Side-chain changes in a minibinder against a DUF3846 domain-containing protein

The target is a DUF3846 domain-containing protein from a Kiritimatiellia bacterium.

Target sequence: MNNVLCLGGDAEARDSNERNAKMTRAKVLKIPARGEWSFDEVETDGEGCIQLEAMQSLVGGDIERWCLQGHGLDGLDLFLDEEGKLKEKSYNPKATILSMILLHDDCIVGDAFVCGSDAEGNSVGLTESQELALRRRLSDLGI

Starting binder sequence: MEEELRKLSDEELVDLFFELRALKHKTMPVRLVPINGREELNKPPTAFIRAFARVYRAVKAVMRERGLEEYFYDFR

This is the structural model for those sequences.
């Protein structure tokens, strides 16, 4: 997906600049290709930024970023395996449905996850309000 | 194949990578379509997928050799 306009990074400038100092864990929404989604914690660099290696482990490959917007989801990024289709990974119905706010005739395969972004484009954990927005959106979408 | 890719300059290789990424998005879009009474992903033939994947990964491998892997995460 190359139609990513990452407006969330700019919209979160105030929150990200407050710093999650000494945060060693970050909350993310995991959306596996099979089974149920869950909110889990992943390791950070100690300053709240999720490291590339952790992100790549979550999707099982090099990451691709889709910027979410609308429905209270501005500033959130959906990550997936950049080569998932080339690896012939399984269809991910829940991530695909969540991503349809981007209005593309496309699909997600493989495991995916959602996290926040700061003003500099670093990947950070979900805030409590972002978690609530995601829970509401998932409920509204019936997934 | 990597031998031929190593003849490209850094700029040429980065340009090729982004063109291949754009082509990947054009040729690998899939949607659910009916196949045998079930919804399945409408994807290109397997031989095409695997040939494309071989080229794509070779480009990325040469880019890694040159320390150009930061471009993989340039989601402009």
């Amino acid at each position: 997906m190359n139609n990513v306009l990452c407006l969330g990074g700019d919209a979160e400038a105030r929150d990200s600049n407050e710093r999650n100092a000494k945060m060693t864990r970050a909350k993310v929404l995991k959306i596996p290709a099979r089974g149920e989604w869950s909110f889990d914690e992943v390791e950070t660099d100690g300053e709240g930024c999720i490291q590339l290696e952790a992100m790549q482990s979550l999707v099982g490959g090099d990451i691709e970023r889709w910027c979410l917007q609308g429905h209270g989801l501005d500033g959130l990024d959906l990550f997936l395996d950049e080569e998932g289709k080339l690896k012939e990974k399984s269809y991910n119905p829940k991530a695909t449905i969540l991503s349809m706010i981007l209005l593309h005739d496309d699909c997600i395969v493989g495991d995916a996850f959602v996290c926040g972004s700061d003003a500099e484009g670093n990947s950070v954990g979900l805030t409590e309000s972002q978690e609530l927005a995601l829970r509401r959106r998932l409920s509204d979408l019936g997934i | 194949m990597e031998e031929e890719l190593r003849k490209l300059s850094d700029e040429e290789l980065v340009d090729l990578f982004f063109e291949l990424r754009a082509l990947k998005h054009k040729t690998m879009p899939v949607r659910l379509v009916p196949i045998n009474g079930r919804e399945e992903l409408n994807k290109p033939p397997t031989a095409f997928i695997r040939a494309f994947a071989r080229v794509y990964r070779a480009v990325k491998a040469v880019m890694r050799e040159r320390g150009l892997e930061e471009y993989f995460y340039d989601f402009r």

All structures and binding effects described here are computed rather than measured, and they may be mistaken.

Variant 1. Phe75→Ala is predicted to weaken binding greatly. In the starting design, Phe75 lies in the binder's C-terminal loop and rests against Ile63, Glu64 and Arg65 on a target strand. Alanine reaches only Arg65. Other contacts shift too: binder Arg50 loses its salt bridge to target Glu88, for example, while binder His25 gains a hydrogen bond to target Glu64. The smaller contact with the strand may contribute to the decline. The starting design remains the current lead.

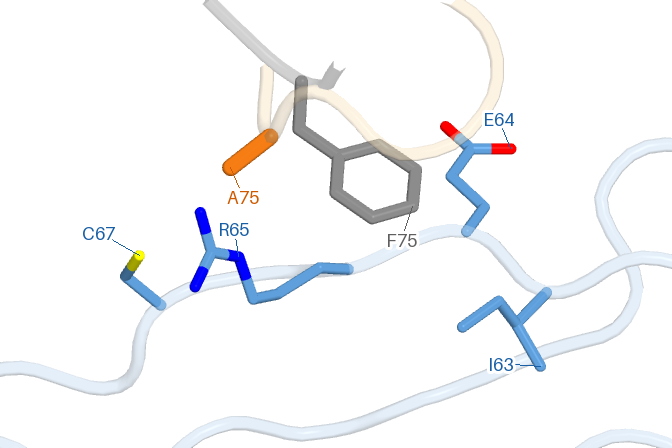
Phe75→Ala is shown beside target Ile63, Glu64 and Arg65, with the old side chain in gray, the new one in orange and target residues in blue. In every panel, a dashed line is a polar contact in that particular model; the discussion ignores those that don't recur across predictions.

Variant 2. According to the prediction, the His25→Leu variant binds the target worse than the current lead. Position 25, in the binder's second helix, only grazes target Glu64 with either side chain. Histidine can donate a hydrogen bond to a carboxylate, as it does in variant 1, and leucine cannot, which may matter here. Binder Met28 also loses contact with target Lys85, which binder Val30 now touches, and binder Leu41 leaves target Cys107. His25 is kept.

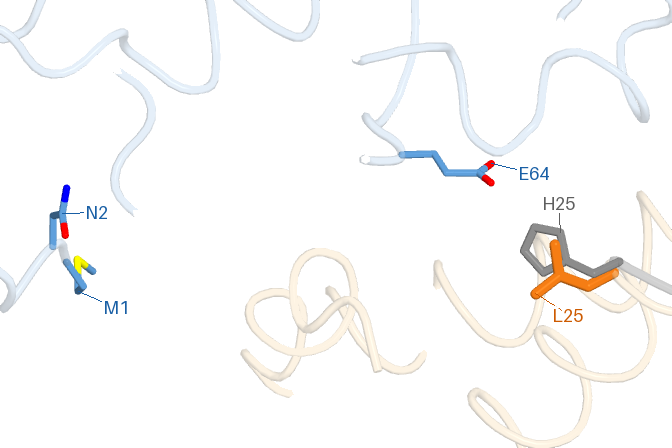
His25→Leu is shown with target Met1, Asn2 and Glu64.

Variant 3. Here Phe75→Leu is examined. Predicted binding to the target is greatly diminished by it. Leucine in this binder loop keeps the contact with target Arg65 but, like alanine, gives up Ile63 and Glu64. A branched hydrophobic side chain apparently does not cover the strand as the flat ring does, so hydrophobicity alone seems a poor guide to this position. The change is dropped.

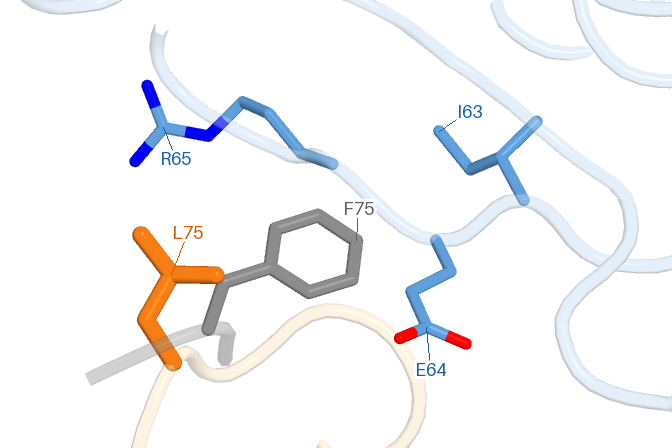
Phe75→Leu is shown with target Ile63, Glu64 and Arg65.

Variant 4. For Leu41→Thr, the predicted call is worse binding. Leu41, on the binder's second strand, sits against target Tyr91 and Cys107, whereas threonine makes no lasting contact with the target. The shorter, more polar side chain probably cannot reach and cover this nonpolar patch. A hydrogen bond appears between binder His25 and target Glu64, but it does not offset the loss, and Leu41 stays.

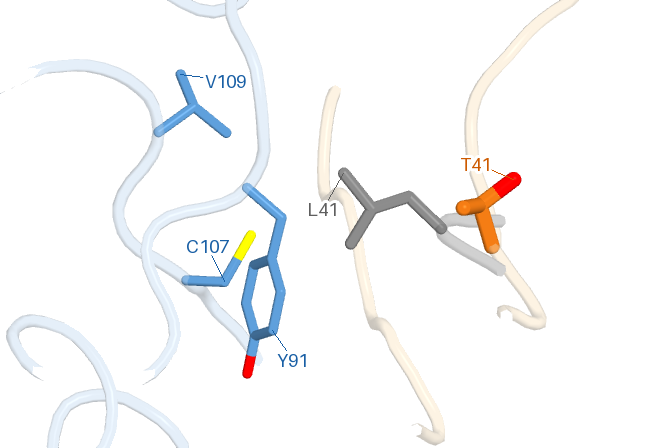
Leu41→Thr is shown with target Tyr91, Cys107 and Val109.

Variant 5. With Arg57→Gln swapped in, the design ends up a stronger binder in the prediction. Arg57, in the binder's third helix, has only a glancing contact with target Glu83, despite their opposite charges. Glutamine forms a hydrogen bond to that residue, which suggests that a shorter, neutral donor fits the spacing better. The gain comes even though binder Lys43 loses its salt bridge to target Glu88. This variant becomes the current lead, and Gln57 is carried forward.

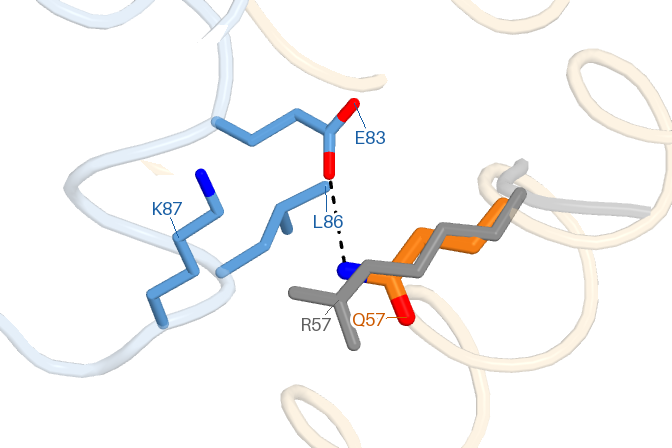
Arg57→Gln is shown with target Glu83, Leu86 and Lys87.

Variant 6. His25→Asn is predicted to weaken binding. The light contact between binder His25 and target Glu64 disappears, and the neighboring binder residue Lys24 loses its salt bridge to the same glutamate. Asparagine is polar but has less reach than histidine. Taken with the leucine result, this suggests that the position benefits from both the reach and the hydrogen-bonding ability of histidine, which is retained.

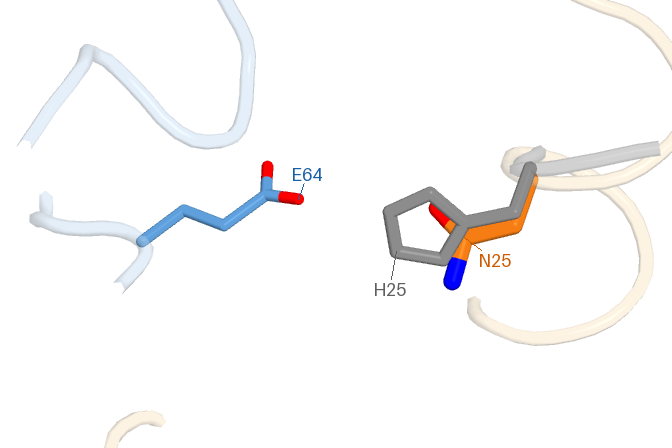
His25→Asn is shown with target Glu64.

Variant 7. According to the prediction, the Tyr56→Ala variant binds the target far worse than the current lead. Tyr56, in the binder's third helix, lies against target Glu82, Glu83 and Leu86 and hydrogen-bonds to Glu82. Alanine leaves only a faint contact with Leu86. Binder Gln57 also loses its bond to target Glu83, and binder Tyr73 no longer rests on target Gln56. Tyrosine appears to supply both a broad packing surface and a well-placed hydroxyl, so the lead keeps it.

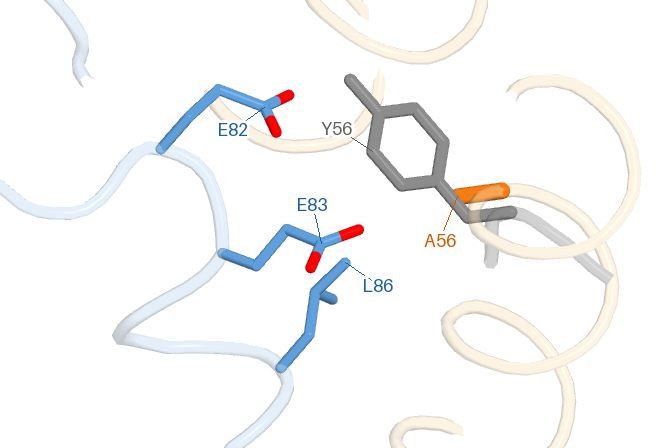
Tyr56→Ala is shown with target Glu82, Glu83 and Leu86.

Variant 8. Here Tyr56→Trp is examined. Binding is predicted to be diminished by it, though less than by alanine. Tryptophan still covers target Glu82, Glu83 and Leu86, but its hydrogen bond goes to Glu83 in place of Glu82. Binder Lys60 and Arg64 lose salt bridges to target Glu82 and Asp62, respectively, and binder Ala53 leaves Leu86, while binder Arg21 gains a bridge to Glu82. The larger ring seems to preserve its own packing at the expense of its neighbors. The lead is unchanged.

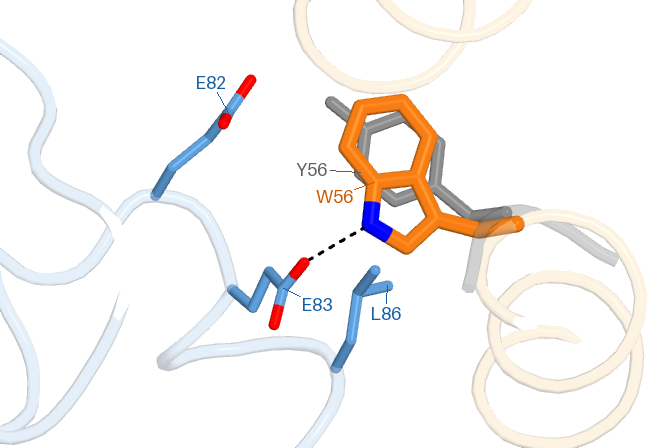
Tyr56→Trp is shown with target Glu82, Glu83 and Leu86.

Variant 9. For Pro29→Asp, the predicted call is essentially no difference in binding. Pro29, in the loop after the binder's second helix, only brushes target Lys85, Asp105 and Asp106. Aspartate puts a negative charge near Asp106, which would ordinarily be unfavorable. A loosely engaged loop position may leave enough room for water to screen the repulsion. The change brings no gain and is not carried forward.

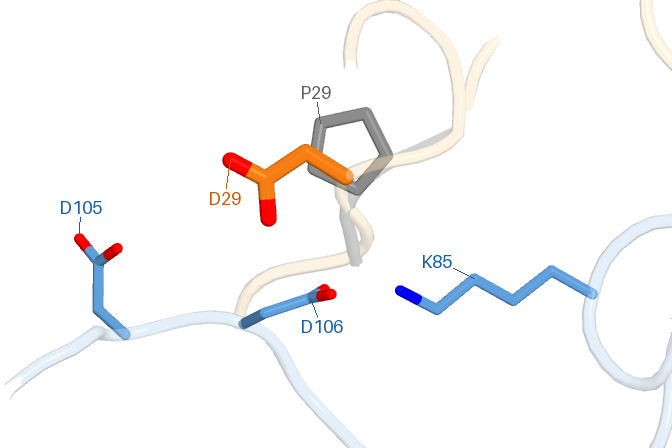
Pro29→Asp is shown with target Lys85, Asp105 and Asp106.

Variant 10. With Ile49→Tyr swapped in, the design ends up a much weaker binder in the prediction. Ile49, in the binder's third helix, is part of a group of nonpolar side chains around target Leu86. Tyrosine, although larger, makes only marginal contact with target Lys85 and Leu86, and binder Met28 loses its contact with Lys85. The long, rigid ring probably fits poorly in a space suited to a compact aliphatic residue. Ile49 is retained.

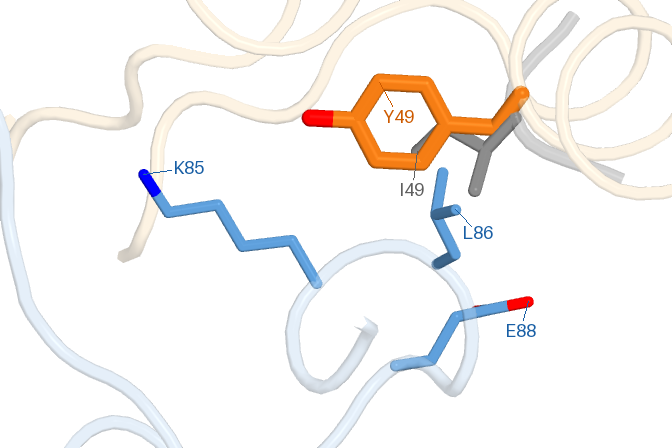
Ile49→Tyr is shown with target Lys85, Leu86 and Glu88.

Variant 11. Phe75→Lys has no clear effect on predicted binding. Lysine gives up the ring's contacts along the target strand and only skims Arg65. Binder Val30 gains contact with target Asp106, while binder Lys24 loses its bridge to target Glu64 and binder Tyr73 its packing against target Gln56. These contacts do not explain why lysine is tolerated when alanine and leucine are not, although a positive charge might suit this generally acidic target. The lead keeps Phe75.

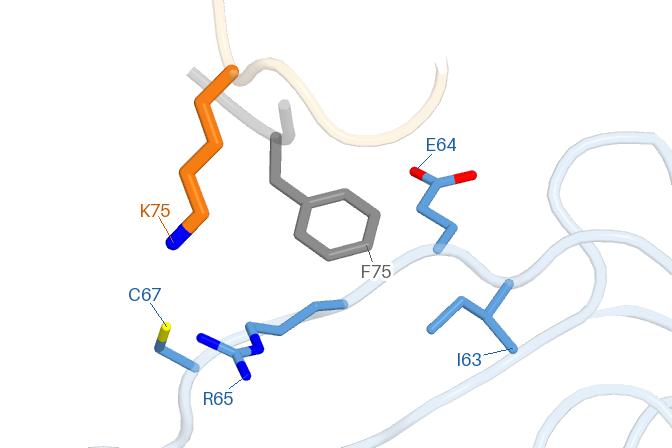
Phe75→Lys is shown with target Ile63, Glu64 and Arg65.

Variant 12. According to the prediction, the Met28→His variant binds the target worse than the current lead. Met28, in the binder's second helix, lies against target Lys85 and Leu86, and histidine hardly reaches either. A backbone hydrogen bond between binder Val30 and target Cys107 is also lost, although binder Lys43 regains its salt bridge to target Glu88. Flexible, nonpolar methionine probably follows this surface better than a polar ring and may help seat the adjoining loop. The change is dropped.

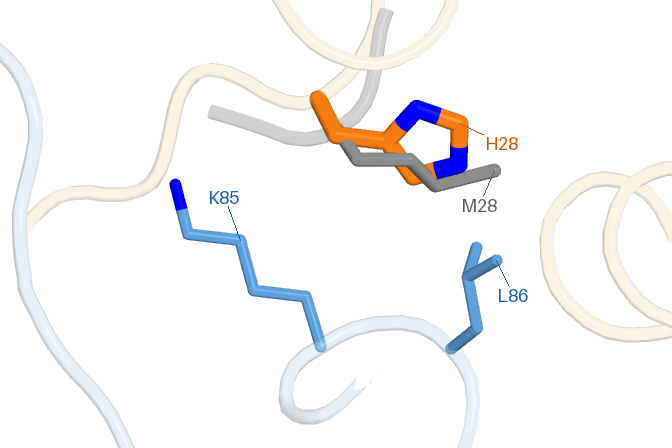
Met28→His is shown with target Lys85 and Leu86.

Variant 13. Here Tyr56→Ile is examined. Predicted binding is greatly diminished by it. The variant yields no reliable bound structure, so its contacts cannot be described. Isoleucine has neither the ring that binder Tyr56 lays against target Glu82, Glu83 and Leu86 nor the hydroxyl that bonds to Glu82. Together with the alanine and tryptophan results, this suggests a need for an aromatic hydrogen-bond donor of about tyrosine's size. Tyr56 stays.

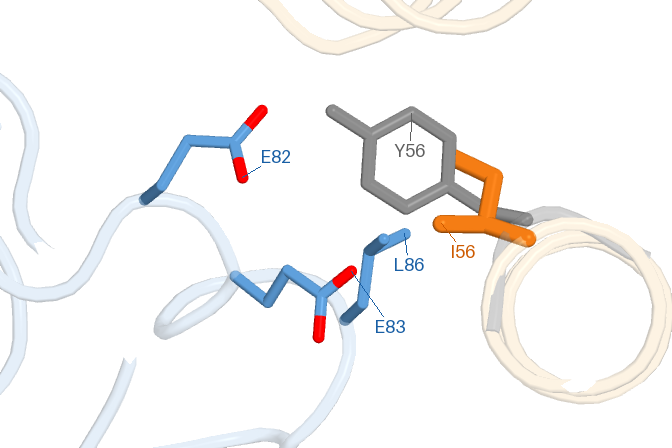
Tyr56→Ile is shown with target Glu82, Glu83 and Leu86.

Variant 14. For Lys60→Tyr, the predicted call is far worse binding. Lys60, in the binder's third helix, forms salt bridges with target Asp62, Glu82 and Glu83 and also lies against Glu83. With tyrosine, the binder cannot be placed on the target with confidence. The likely cause is that a bulky neutral ring leaves this cluster of carboxylates without its central countercharge. The lead keeps Lys60.

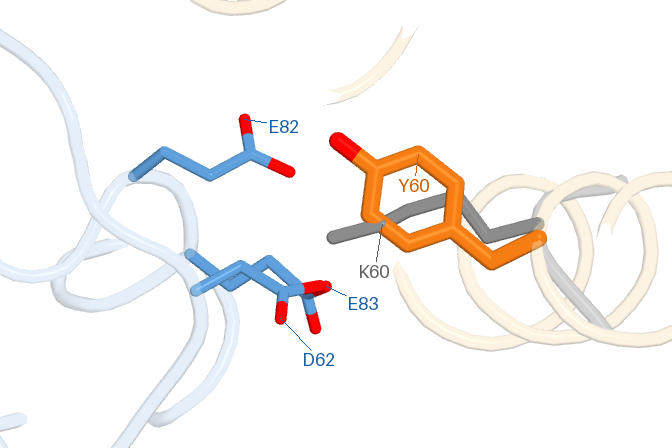
Lys60→Tyr, laid onto the pose of the earlier design, is shown with target Asp62, Glu82 and Glu83.

Variant 15. With Glu39→Leu swapped in, the design ends up a stronger binder in the prediction. Position 39 is on the binder's second strand, and neither side chain keeps a contact with the target, so the interface contacts do not account for the gain. Removing a negative charge may ease the approach to an acidic target, or leucine may steady the strand that carries binder Leu41. This variant becomes the current lead, with Leu39 carried forward alongside Gln57.

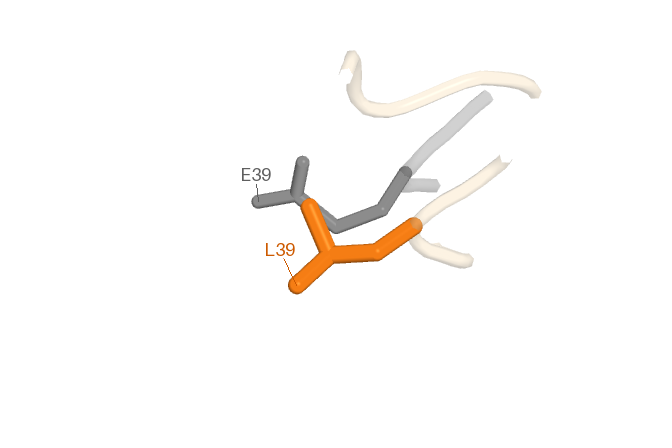
Glu39→Leu is shown with no target residue close enough to be drawn.

Variant 16. Phe75→Glu is predicted to weaken binding. In the current lead, binder Phe75 touches target Phe79 as well as Ile63, Glu64 and Arg65. Glutamate replaces this packing with a salt bridge to Arg65. The ion pair apparently does not make up for the change, perhaps because it is exposed to water and adds negative charge near target Glu64. Phe75 is retained.

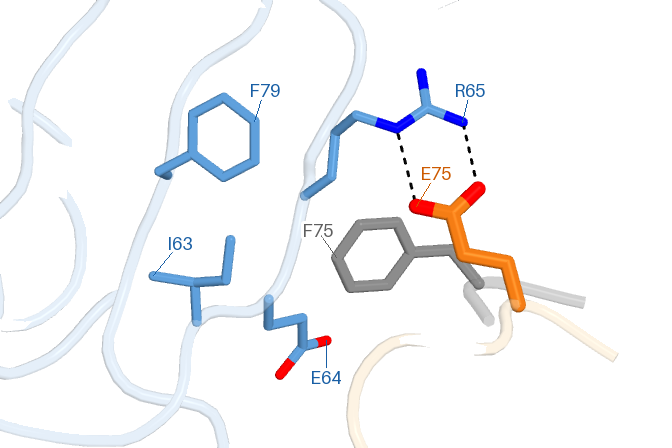
Phe75→Glu is shown with target Ile63, Glu64, Arg65 and Phe79.

Variant 17. According to the prediction, the Tyr73→Glu variant binds the target about as well as the current lead. Tyr73, in the binder's fourth helix, rests on target Leu52, Gln56, Asp62 and Ile63 and hydrogen-bonds to Gln56 and Asp62. Glutamate keeps only the contact with Ile63. Binder Lys24 also loses target Glu64 and Leu86, and binder Phe75 loses Ile63. New contacts may compensate: binder Phe72 meets target Asp62, binder Asp74 pairs backbone to backbone with target Ile63, and binder Arg31 bonds to the backbone of target Asp105. The change is not adopted.

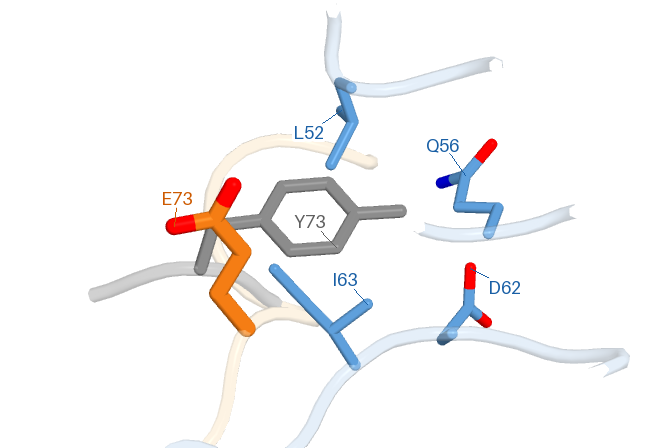
Tyr73→Glu is shown with target Leu52, Gln56, Asp62 and Ile63.

Variant 18. Here Phe75→Gln is examined. Predicted binding to the target is diminished by it. Glutamine leaves target Ile63, Glu64 and Phe79 and makes only slight contact with Arg65. Losing the ring's packing is a plausible cost, but it cannot be the whole explanation, because lysine makes similarly little contact without a clear penalty. The lead is unchanged.

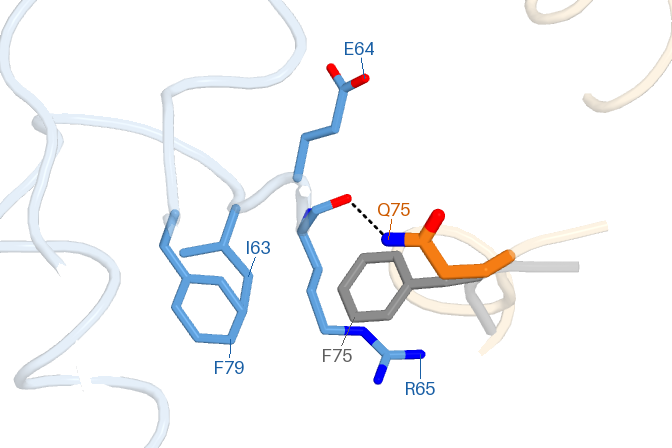
Phe75→Gln is shown with target Ile63, Glu64, Arg65 and Phe79.

The best design overall is variant 15, which carries Glu39→Leu/Arg57→Gln. It is predicted to bind far better than the starting design, and its interface is modelled with confidence.

Final binder sequence: MEEELRKLSDEELVDLFFELRALKHKTMPVRLVPINGRLELNKPPTAFIRAFARVYQAVKAVMRERGLEEYFYDFR

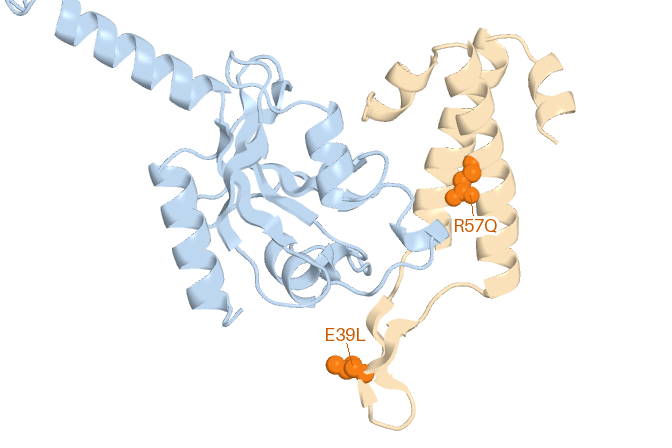
The whole final complex is shown with the target in pale blue, the binder in pale orange and the changed side chains, Leu39 and Gln57, as orange spheres.

Against this target, the predictions favor positive charge and hydrogen-bond donors facing the acidic cluster of Asp62, Glu82 and Glu83. On the binder, this means lysine at 60, tyrosine at 56 and glutamine at 57. Binder Lys24 and Arg64 add salt bridges to this region, though neither is varied here, and histidine is preferred at 25, beside target Glu64. Around target Leu86, the predictions favor fitted nonpolar side chains, with methionine at binder position 28 and isoleucine at 49, accompanied by Phe52 and Ala53.

Toward the edges, the predictions favor binder Leu41 against target Tyr91 and binder Phe75 along the target strand from Ile63 to Arg65, where lysine is the only tested replacement that holds level. Leucine is preferred to glutamate at binder position 39, away from direct contact, while positions 29 and 73 each tolerate an acidic residue without gain. The changes to avoid are removing the charge at binder position 60, shrinking or enlarging Tyr56, placing polar rings at 28 or 49, and shortening Leu41 to a polar residue.